Client: The target is a nuclear transport factor 2 family protein from Microbulbifer.

Target sequence: MEALLQRLQQLYSDFMTIEPQSMAAIYAEDVLFRDPVHEMRGLPALQAYFEGISTNLISCEFNFEEIIEKGGRVALWWEMHYRHPRLNGGRSLSLRGNSRLHLDLLSDRVIFHEDYYDLGAMVYERIPLLGSTVRFVKSGLMRGGHNTSGYKNRNEVGVKQ

Starting minibinder: NEELEAAEEILEDLLEEIEDLIEFMEDFHENEKKIFEEALNDGEITEEEKESIESRFTFLEEVYEEVMEILEGLREEVEGLYEEVQEKKQ

Co-folded model of the target and the binder:
């Protein structure tokens, strides 16, 4: 039980270089995995999914904040620190989430793994900021044009006096 | 003139970030299609699991379409403002 959780934490510490045998030592062959937008059954599918995630990242590090275990049921709270070439100019980002696990006591393996996290945080955080910046620039151009046009007209009239 | 150059720089940075987000979403969407197809090709899934997988992918498609519509609208607005700045600088 405790050794399994330590292996799980180590797997995530090495997420960018996950080995198939490391996953087999943690997950049951028929594991069920879910997250906000995915569901898959079987260790081969989960291996492919994790490999797909790591391939798209420059770096990925998980910090485990709290782990609660009771009777083969586990709740994990974590923070993922990652870098992606197309996000935030390649600078570090973070995503908080939690995981619910069911352990099979006979095999000492994870048979169910469900992740909870805010899928929209990666992009939706940026959209309101982009919109606000666009509105700021637009407002500035309207003020500048209005003031410049009115100012030029006043100067021409005043000179003729 | 300094104000127009500052606006131009801001708009160029906005356009770059919007385009990066669009490309990120397109790559993400393509990868999600592969994951979906592979999950359905597993002959050991139940009908209930199949329906759950299909429902999650439908939700993902709706999110993708909504986000892309917003990003493409922002790109068009930024491009229009950029053209205005270029005209005013002449």
């Amino acid at each position: 039980m405790e050794a399994l959780l330590q292996r799980l934490q180590q797997l995530y510490s090495d997420f960018m270089t996950i080995e198939p045998q490391s996953m087999a030592a943690i997950y049951a062959e028929d594991v069920l995995f879910r997250d906000p937008v995915h569901e898959m059954r079987g260790l081969p599918a989960l291996q492919a999914y994790f490999e797909g995630i790591s391939t798209n990242l420059i770096s990925c590090e998980f910090n485990f904040e709290e782990i609660i275990e009771k009777g083969g049921r586990v709740a994990l709270w974590w923070e993922m620190h990652y870098r992606h070439p197309r996000l935030n100019g390649g600078r570090s980002l973070s995503l908080r989430g939690n995981s619910r696990l069911h352990l099979d006591l006979l095999s000492d393996r994870v048979i169910f793994h469900e992740d909870y996290y805010d899928l929209g945080a990666m992009v939706y955080e940026r959209i309101p900021l982009l919109g606000s910046t666009v509105r700021f620039v637009k407002s500035g151009l309207m003020r500048g044009g209005h003031n410049t046009s009115g100012y030029k007209n006043r100067n021409e009239v005043g000179v003729k006096q | 003139n300094e104000e127009l150059e500052a606006a131009e720089e801001i708009l160029e940075d906005l356009l770059e970030e919007i385009e990066d987000l669009i490309e990120f979403m397109e790559d993400f969407h393509e990868n999600e299609k592969k994951i979906f197809e592979e999950a359905l090709n597993d002959g050991e899934i139940t009908e209930e699991e199949k329906e759950s997988i299909e429902s999650r992918f439908t939700f993902l498609e709706e999110v993708y379409e909504e986000v892309m519509e917003i990003l493409e609208g922002l790109r068009e607005e930024v491009e229009g403002l950029y053209e205005e700045v270029q005209e005013k600088k002449q």

Consultant: Every structure and effect on binding described here is computed, not measured.

Client: The first variant swaps binder leucine 11 to isoleucine and aspartate 27 to phenylalanine. What happens?

Consultant: Leu11 rests on target Val137, and Asp27 forms a salt bridge with target Arg86. The variant comes out behind in the prediction, with no reliable placement on the target. The starting design remains the reference, the running best on which each variant is built.

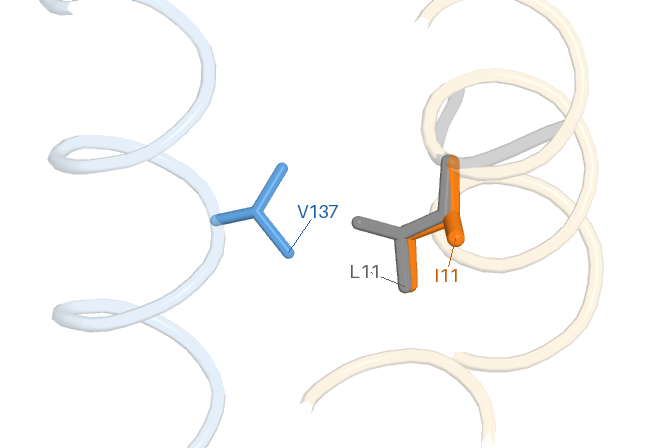
Leucine 11 to isoleucine near target Val137, overlaid on the reference pose, with the old side chain gray, the new one orange and the target blue. Dashes in these pictures mark polar contacts in a single prediction; the text counts only contacts that most of the models share.

Client: And leucine 11 to tyrosine with aspartate 27 to tyrosine?

Consultant: The same Val137 and Arg86 contacts are involved. This pair also falls behind, its position uncertain. Both variants remove a charge partner for Arg86, but changing Leu11 could matter as much.

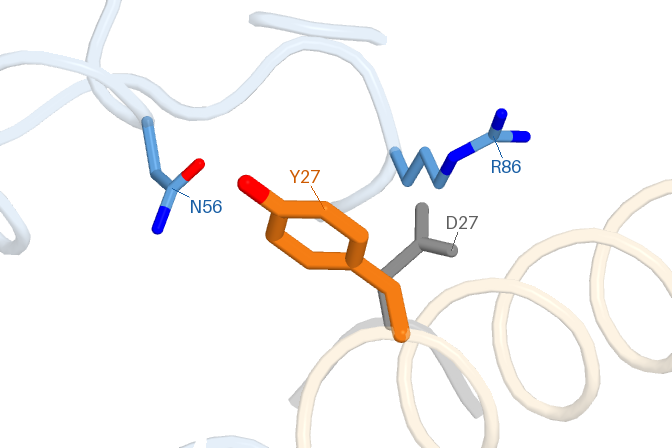
Aspartate 27 to tyrosine, overlaid on the reference pose, near target Asn56 and Arg86.

Client: What about glutamate 23 to alanine?

Consultant: Glu23 lies against target Arg86 and pairs with its charge. The prediction is about level, so the reference stays. Ala23 still touches Arg86, and binder Asp20 gains a salt bridge to it, which may compensate.

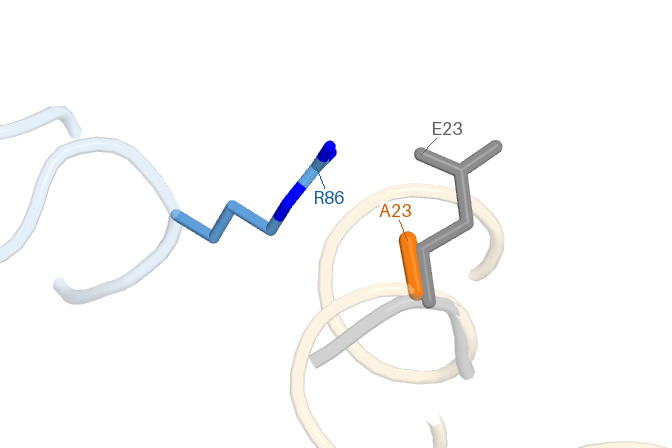
Glutamate 23 to alanine beside target Arg86.

Client: Glutamate 17 to aspartate, with glutamate 32 to arginine?

Consultant: Glu17 bridges to target Arg126 and touches Leu130, while Glu32 hydrogen-bonds to target His38. The variant comes out behind, without a dependable pose. The shorter aspartate may reach Arg126 poorly, or arginine may suit His38 less well.

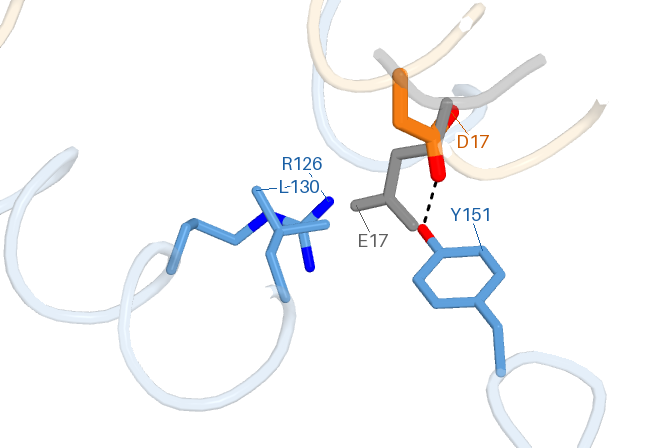
Glutamate 17 to aspartate near target Arg126 and Leu130.

Client: How about glutamate 17 to histidine and arginine 56 to alanine?

Consultant: Glu17 pairs with target Arg126. Arg56, on the binder's second helix, lies along target Val37, His38 and Glu39, forming a salt bridge with Glu39 and a hydrogen bond to the Asp35 backbone. The prediction puts this variant behind and cannot place it confidently. Removing two salt bridges is a plausible cause.

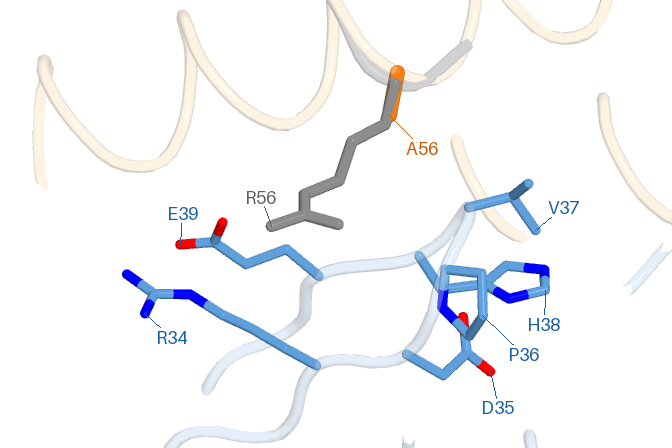
Arginine 56 to alanine, overlaid on the reference pose, beside target Arg34 through Glu39.

Client: What does leucine 81 to asparagine do alone?

Consultant: Leu81 leans on target Lys138. The swap comes out behind, leaving the pose unsettled. Leucine probably suits the hydrocarbon stretch of that lysine better than a small polar amide does.

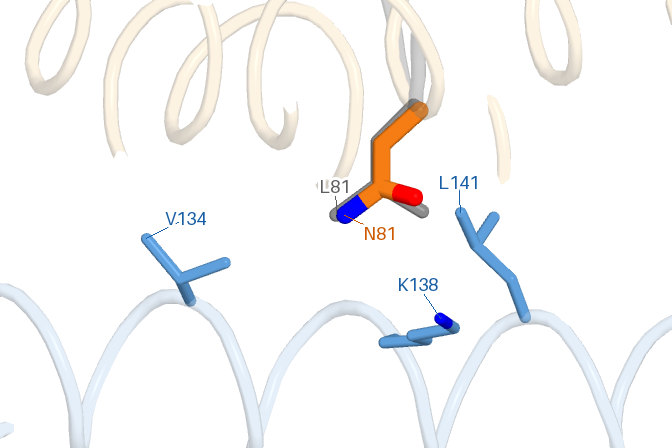
Leucine 81 to asparagine near target Val134, Lys138 and Leu141.

Client: Leucine 4 to glutamine, plus glutamate 49 to tyrosine?

Consultant: Leu4 only grazes target Leu141. Glu49 forms a salt bridge with target Arg41, though it also sits near the negative Glu39. This variant lands behind in the prediction, with no trustworthy placement. Losing the bridge may outweigh any relief from repulsion, but neither swap is isolated.

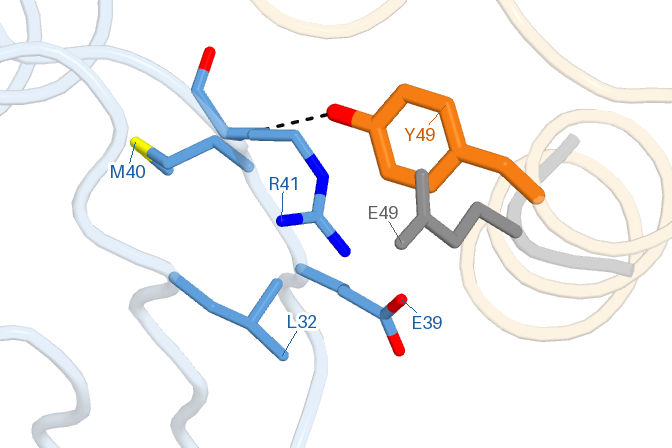
Glutamate 49 to tyrosine near target Leu32, Glu39 and Arg41.

Client: And leucine 4 to phenylalanine with arginine 56 to leucine?

Consultant: Leu4 is at the fringe, by target Leu141, while Arg56 bonds to target Asp35 and Glu39. The pair comes out behind, its pose uncertain. Leucine can make neither of arginine's polar contacts, which may explain it.

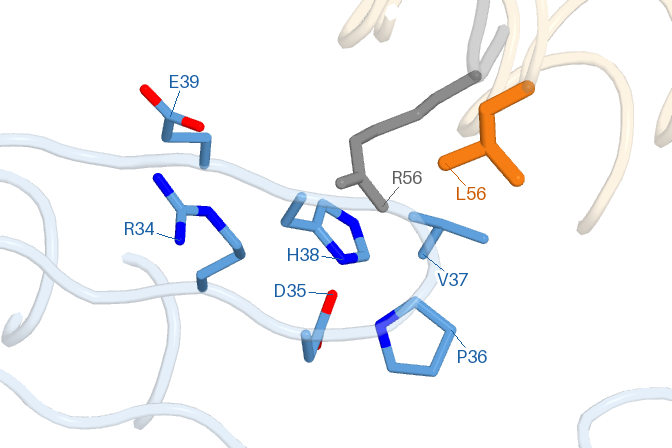
Arginine 56 to leucine beside target Arg34 through Glu39.

Client: What about alanine 7 to tyrosine and isoleucine 53 to alanine?

Consultant: Ala7 scarcely reaches target Val137 and Leu141, and Ile53 rests on target Glu39. The variant comes out ahead in the prediction and becomes the reference. Tyr7 lies across Val137, Gly140 and Leu141, while Ala53 still touches Glu39. Elsewhere, binder Glu49, Arg56 and Ile70 gain contacts with target Leu32, Arg34 and Ile127, respectively. The ring probably fills the space over the target's glycine, although Ala53 may contribute too.

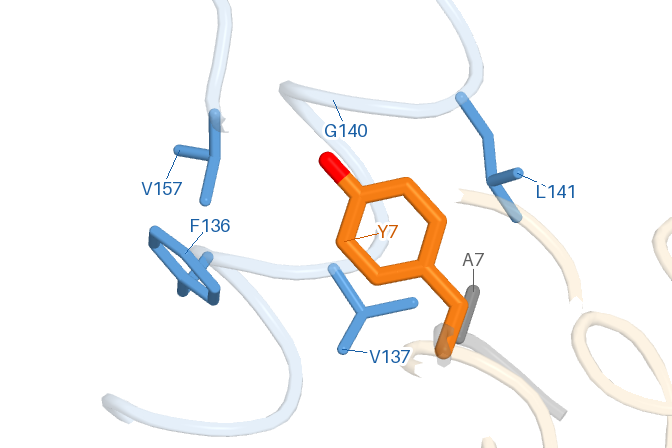
Alanine 7 to tyrosine near target Val137, Gly140 and Leu141.

Client: Arginine 56 to glutamate, together with valine 67 to serine?

Consultant: Arg56 still pairs with target Glu39, and Val67 touches target Tyr124. The prediction leaves this variant far behind, with no reliable pose. Glutamate would likely repel Glu39, and serine offers the tyrosine ring less nonpolar surface.

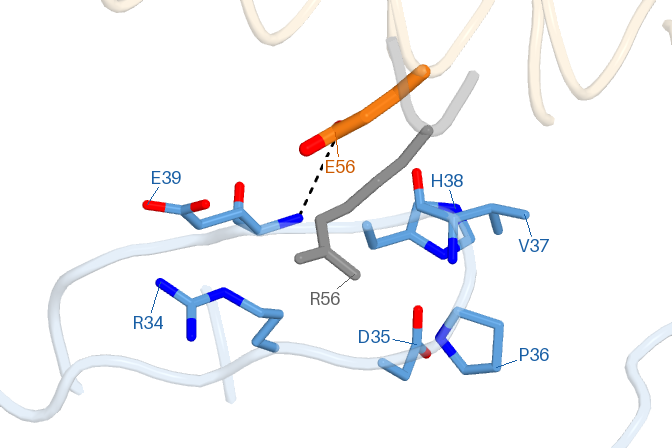
Arginine 56 to glutamate beside target Arg34 through Glu39.

Client: How does valine 63 to phenylalanine fare?

Consultant: Val63 touches only target Leu119. This swap comes out ahead and joins the reference. Phe63 keeps Leu119 and also reaches target Gly120 and Tyr124. As the only swap, it earns the credit, probably because its ring covers surface that valine cannot reach.

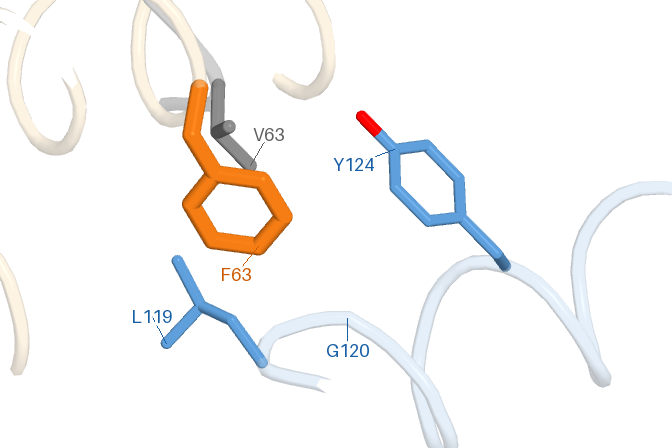
Valine 63 to phenylalanine near target Leu119, Gly120 and Tyr124.

Client: And glutamate 32 to valine?

Consultant: Glu32 sits against target His38 and hydrogen-bonds to it. The variant falls far behind in the prediction. Val32 touches target Val37 instead. Binder Phe28 and Leu81 gain nonpolar contacts, but Ser52 loses its hydrogen bond to target Glu39, and Phe24 and Arg56 slip off target Arg86 and Val37, respectively. The His38 bond may help align the wider interface.

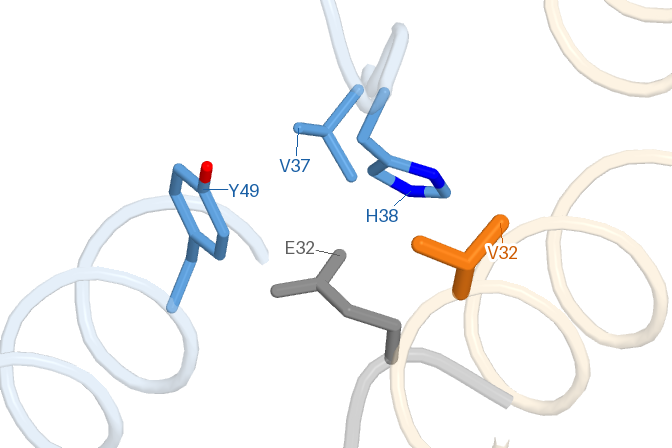
Glutamate 32 to valine near target Val37, His38 and Tyr49.

Client: What about glutamate 3 to aspartate?

Consultant: Glu3 has no consistent contact with the target. The swap comes out behind. Asp3 has none either, and binder Glu49 loses its bridge to target Arg41. The contacts do not explain that distant effect.

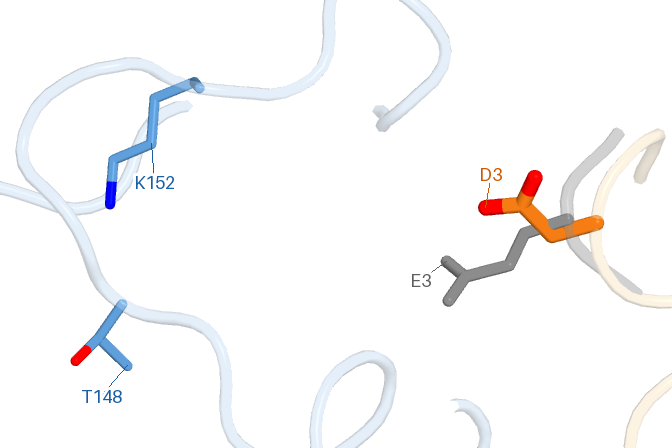
Glutamate 3 to aspartate with target Thr148 and Lys152.

Client: Arginine 56 to tryptophan and valine 78 to isoleucine?

Consultant: Arg56 holds target Asp35 and Glu39, while Val78 just brushes target Val134. This pair ends up far behind in the prediction and cannot be placed with confidence. Bulk seems a poor substitute for arginine's charge, though every swap at 56 comes with another that could share the blame.

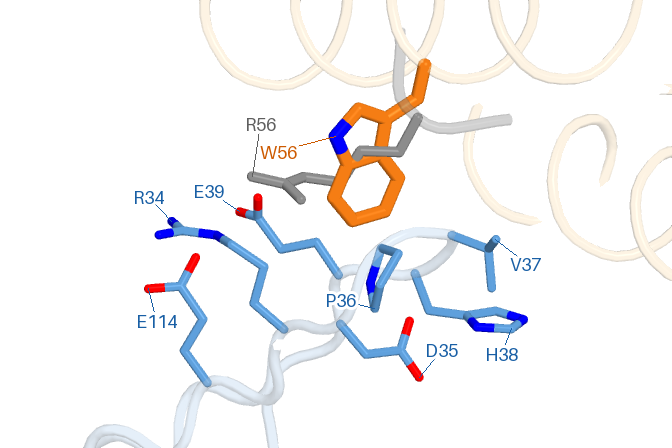
Arginine 56 to tryptophan beside target Arg34 through Glu39.

Client: How about glutamate 44 to leucine with glutamate 49 to valine?

Consultant: Glu44, in the binder's loop, hardly meets target Arg41. Glu49 bridges to that arginine and touches target Leu32 and Glu39. The variant comes out behind. Leu44 finds target Ala45, but Val49 keeps only Glu39. As with tyrosine at 49, the missing salt bridge is a likely cost.

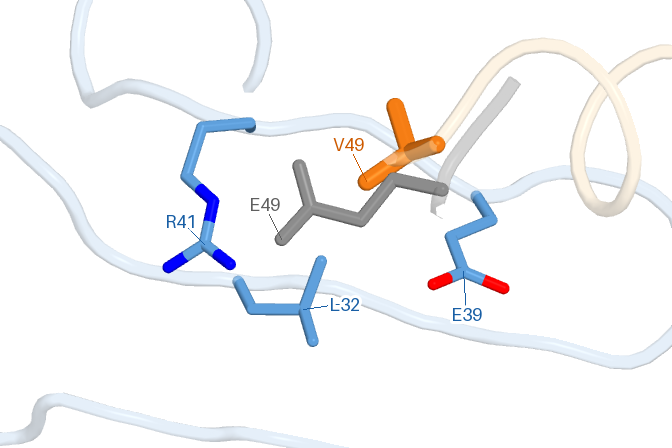
Glutamate 49 to valine near target Leu32, Glu39 and Arg41.

Client: And aspartate 42 to serine with isoleucine 70 to glutamine?

Consultant: Asp42, also in the loop, skims target Arg41, and Ile70 rests on target Ile127. The prediction puts this variant ahead, making it the reference. Ser42 hydrogen-bonds to the Arg41 backbone, and Gln70 keeps the Ile127 contact. Binder Ala39, Ile45 and Glu66 now touch target Met40, Arg41 and Tyr124, respectively. Serine may let the loop settle closer, but its effect cannot be separated from glutamine's.

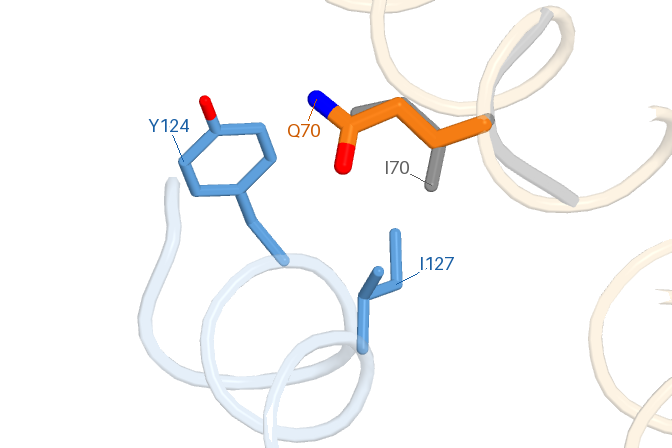
Isoleucine 70 to glutamine near target Tyr124 and Ile127.

Client: Which design is best overall?

Consultant: This last reference, carrying Tyr7, Ser42, Ala53, Phe63 and Gln70. It comes out far ahead of the start in the prediction, with a confidently modelled interface.

Final sequence: NEELEAYEEILEDLLEEIEDLIEFMEDFHENEKKIFEEALNSGEITEEEKESAESRFTFLEEFYEEVMEQLEGLREEVEGLYEEVQEKKQ

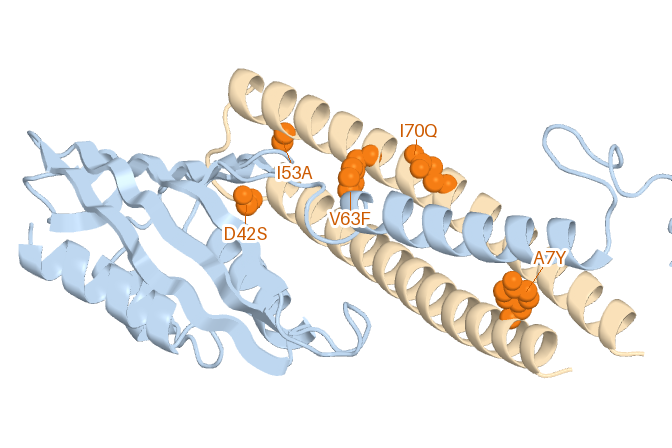
The final complex, with the target pale blue, the binder pale orange and side chains that differ from the start as orange spheres.

Client: So what does this target want from a binder?

Consultant: The predictions favor aromatic rings where small side chains leave target surface uncovered: Phe63 against Leu119, Gly120 and Tyr124, and probably Tyr7 against Val137, Gly140 and Leu141. They also favor nonpolar Leu81 beside target Lys138. Binder Leu14 and Phe24 make broad contacts too, though no swap tests them.

Along the target's stretch from Asp35 to Arg41, they favor polar partners. The clearest is Glu32 for His38. Paired swaps suggest Arg56 for Glu39 and the Asp35 backbone, Glu49 for Arg41, and Ser42 for that arginine's backbone.

Binder position 23 tolerates alanine, and 53 and 70 need not be isoleucine. The predictions argue against trading the polar contacts at 32, 49 and 56 for hydrophobic side chains, reversing the charge at 32 or 56, and, less certainly, disturbing Leu11, Glu17 or Asp27.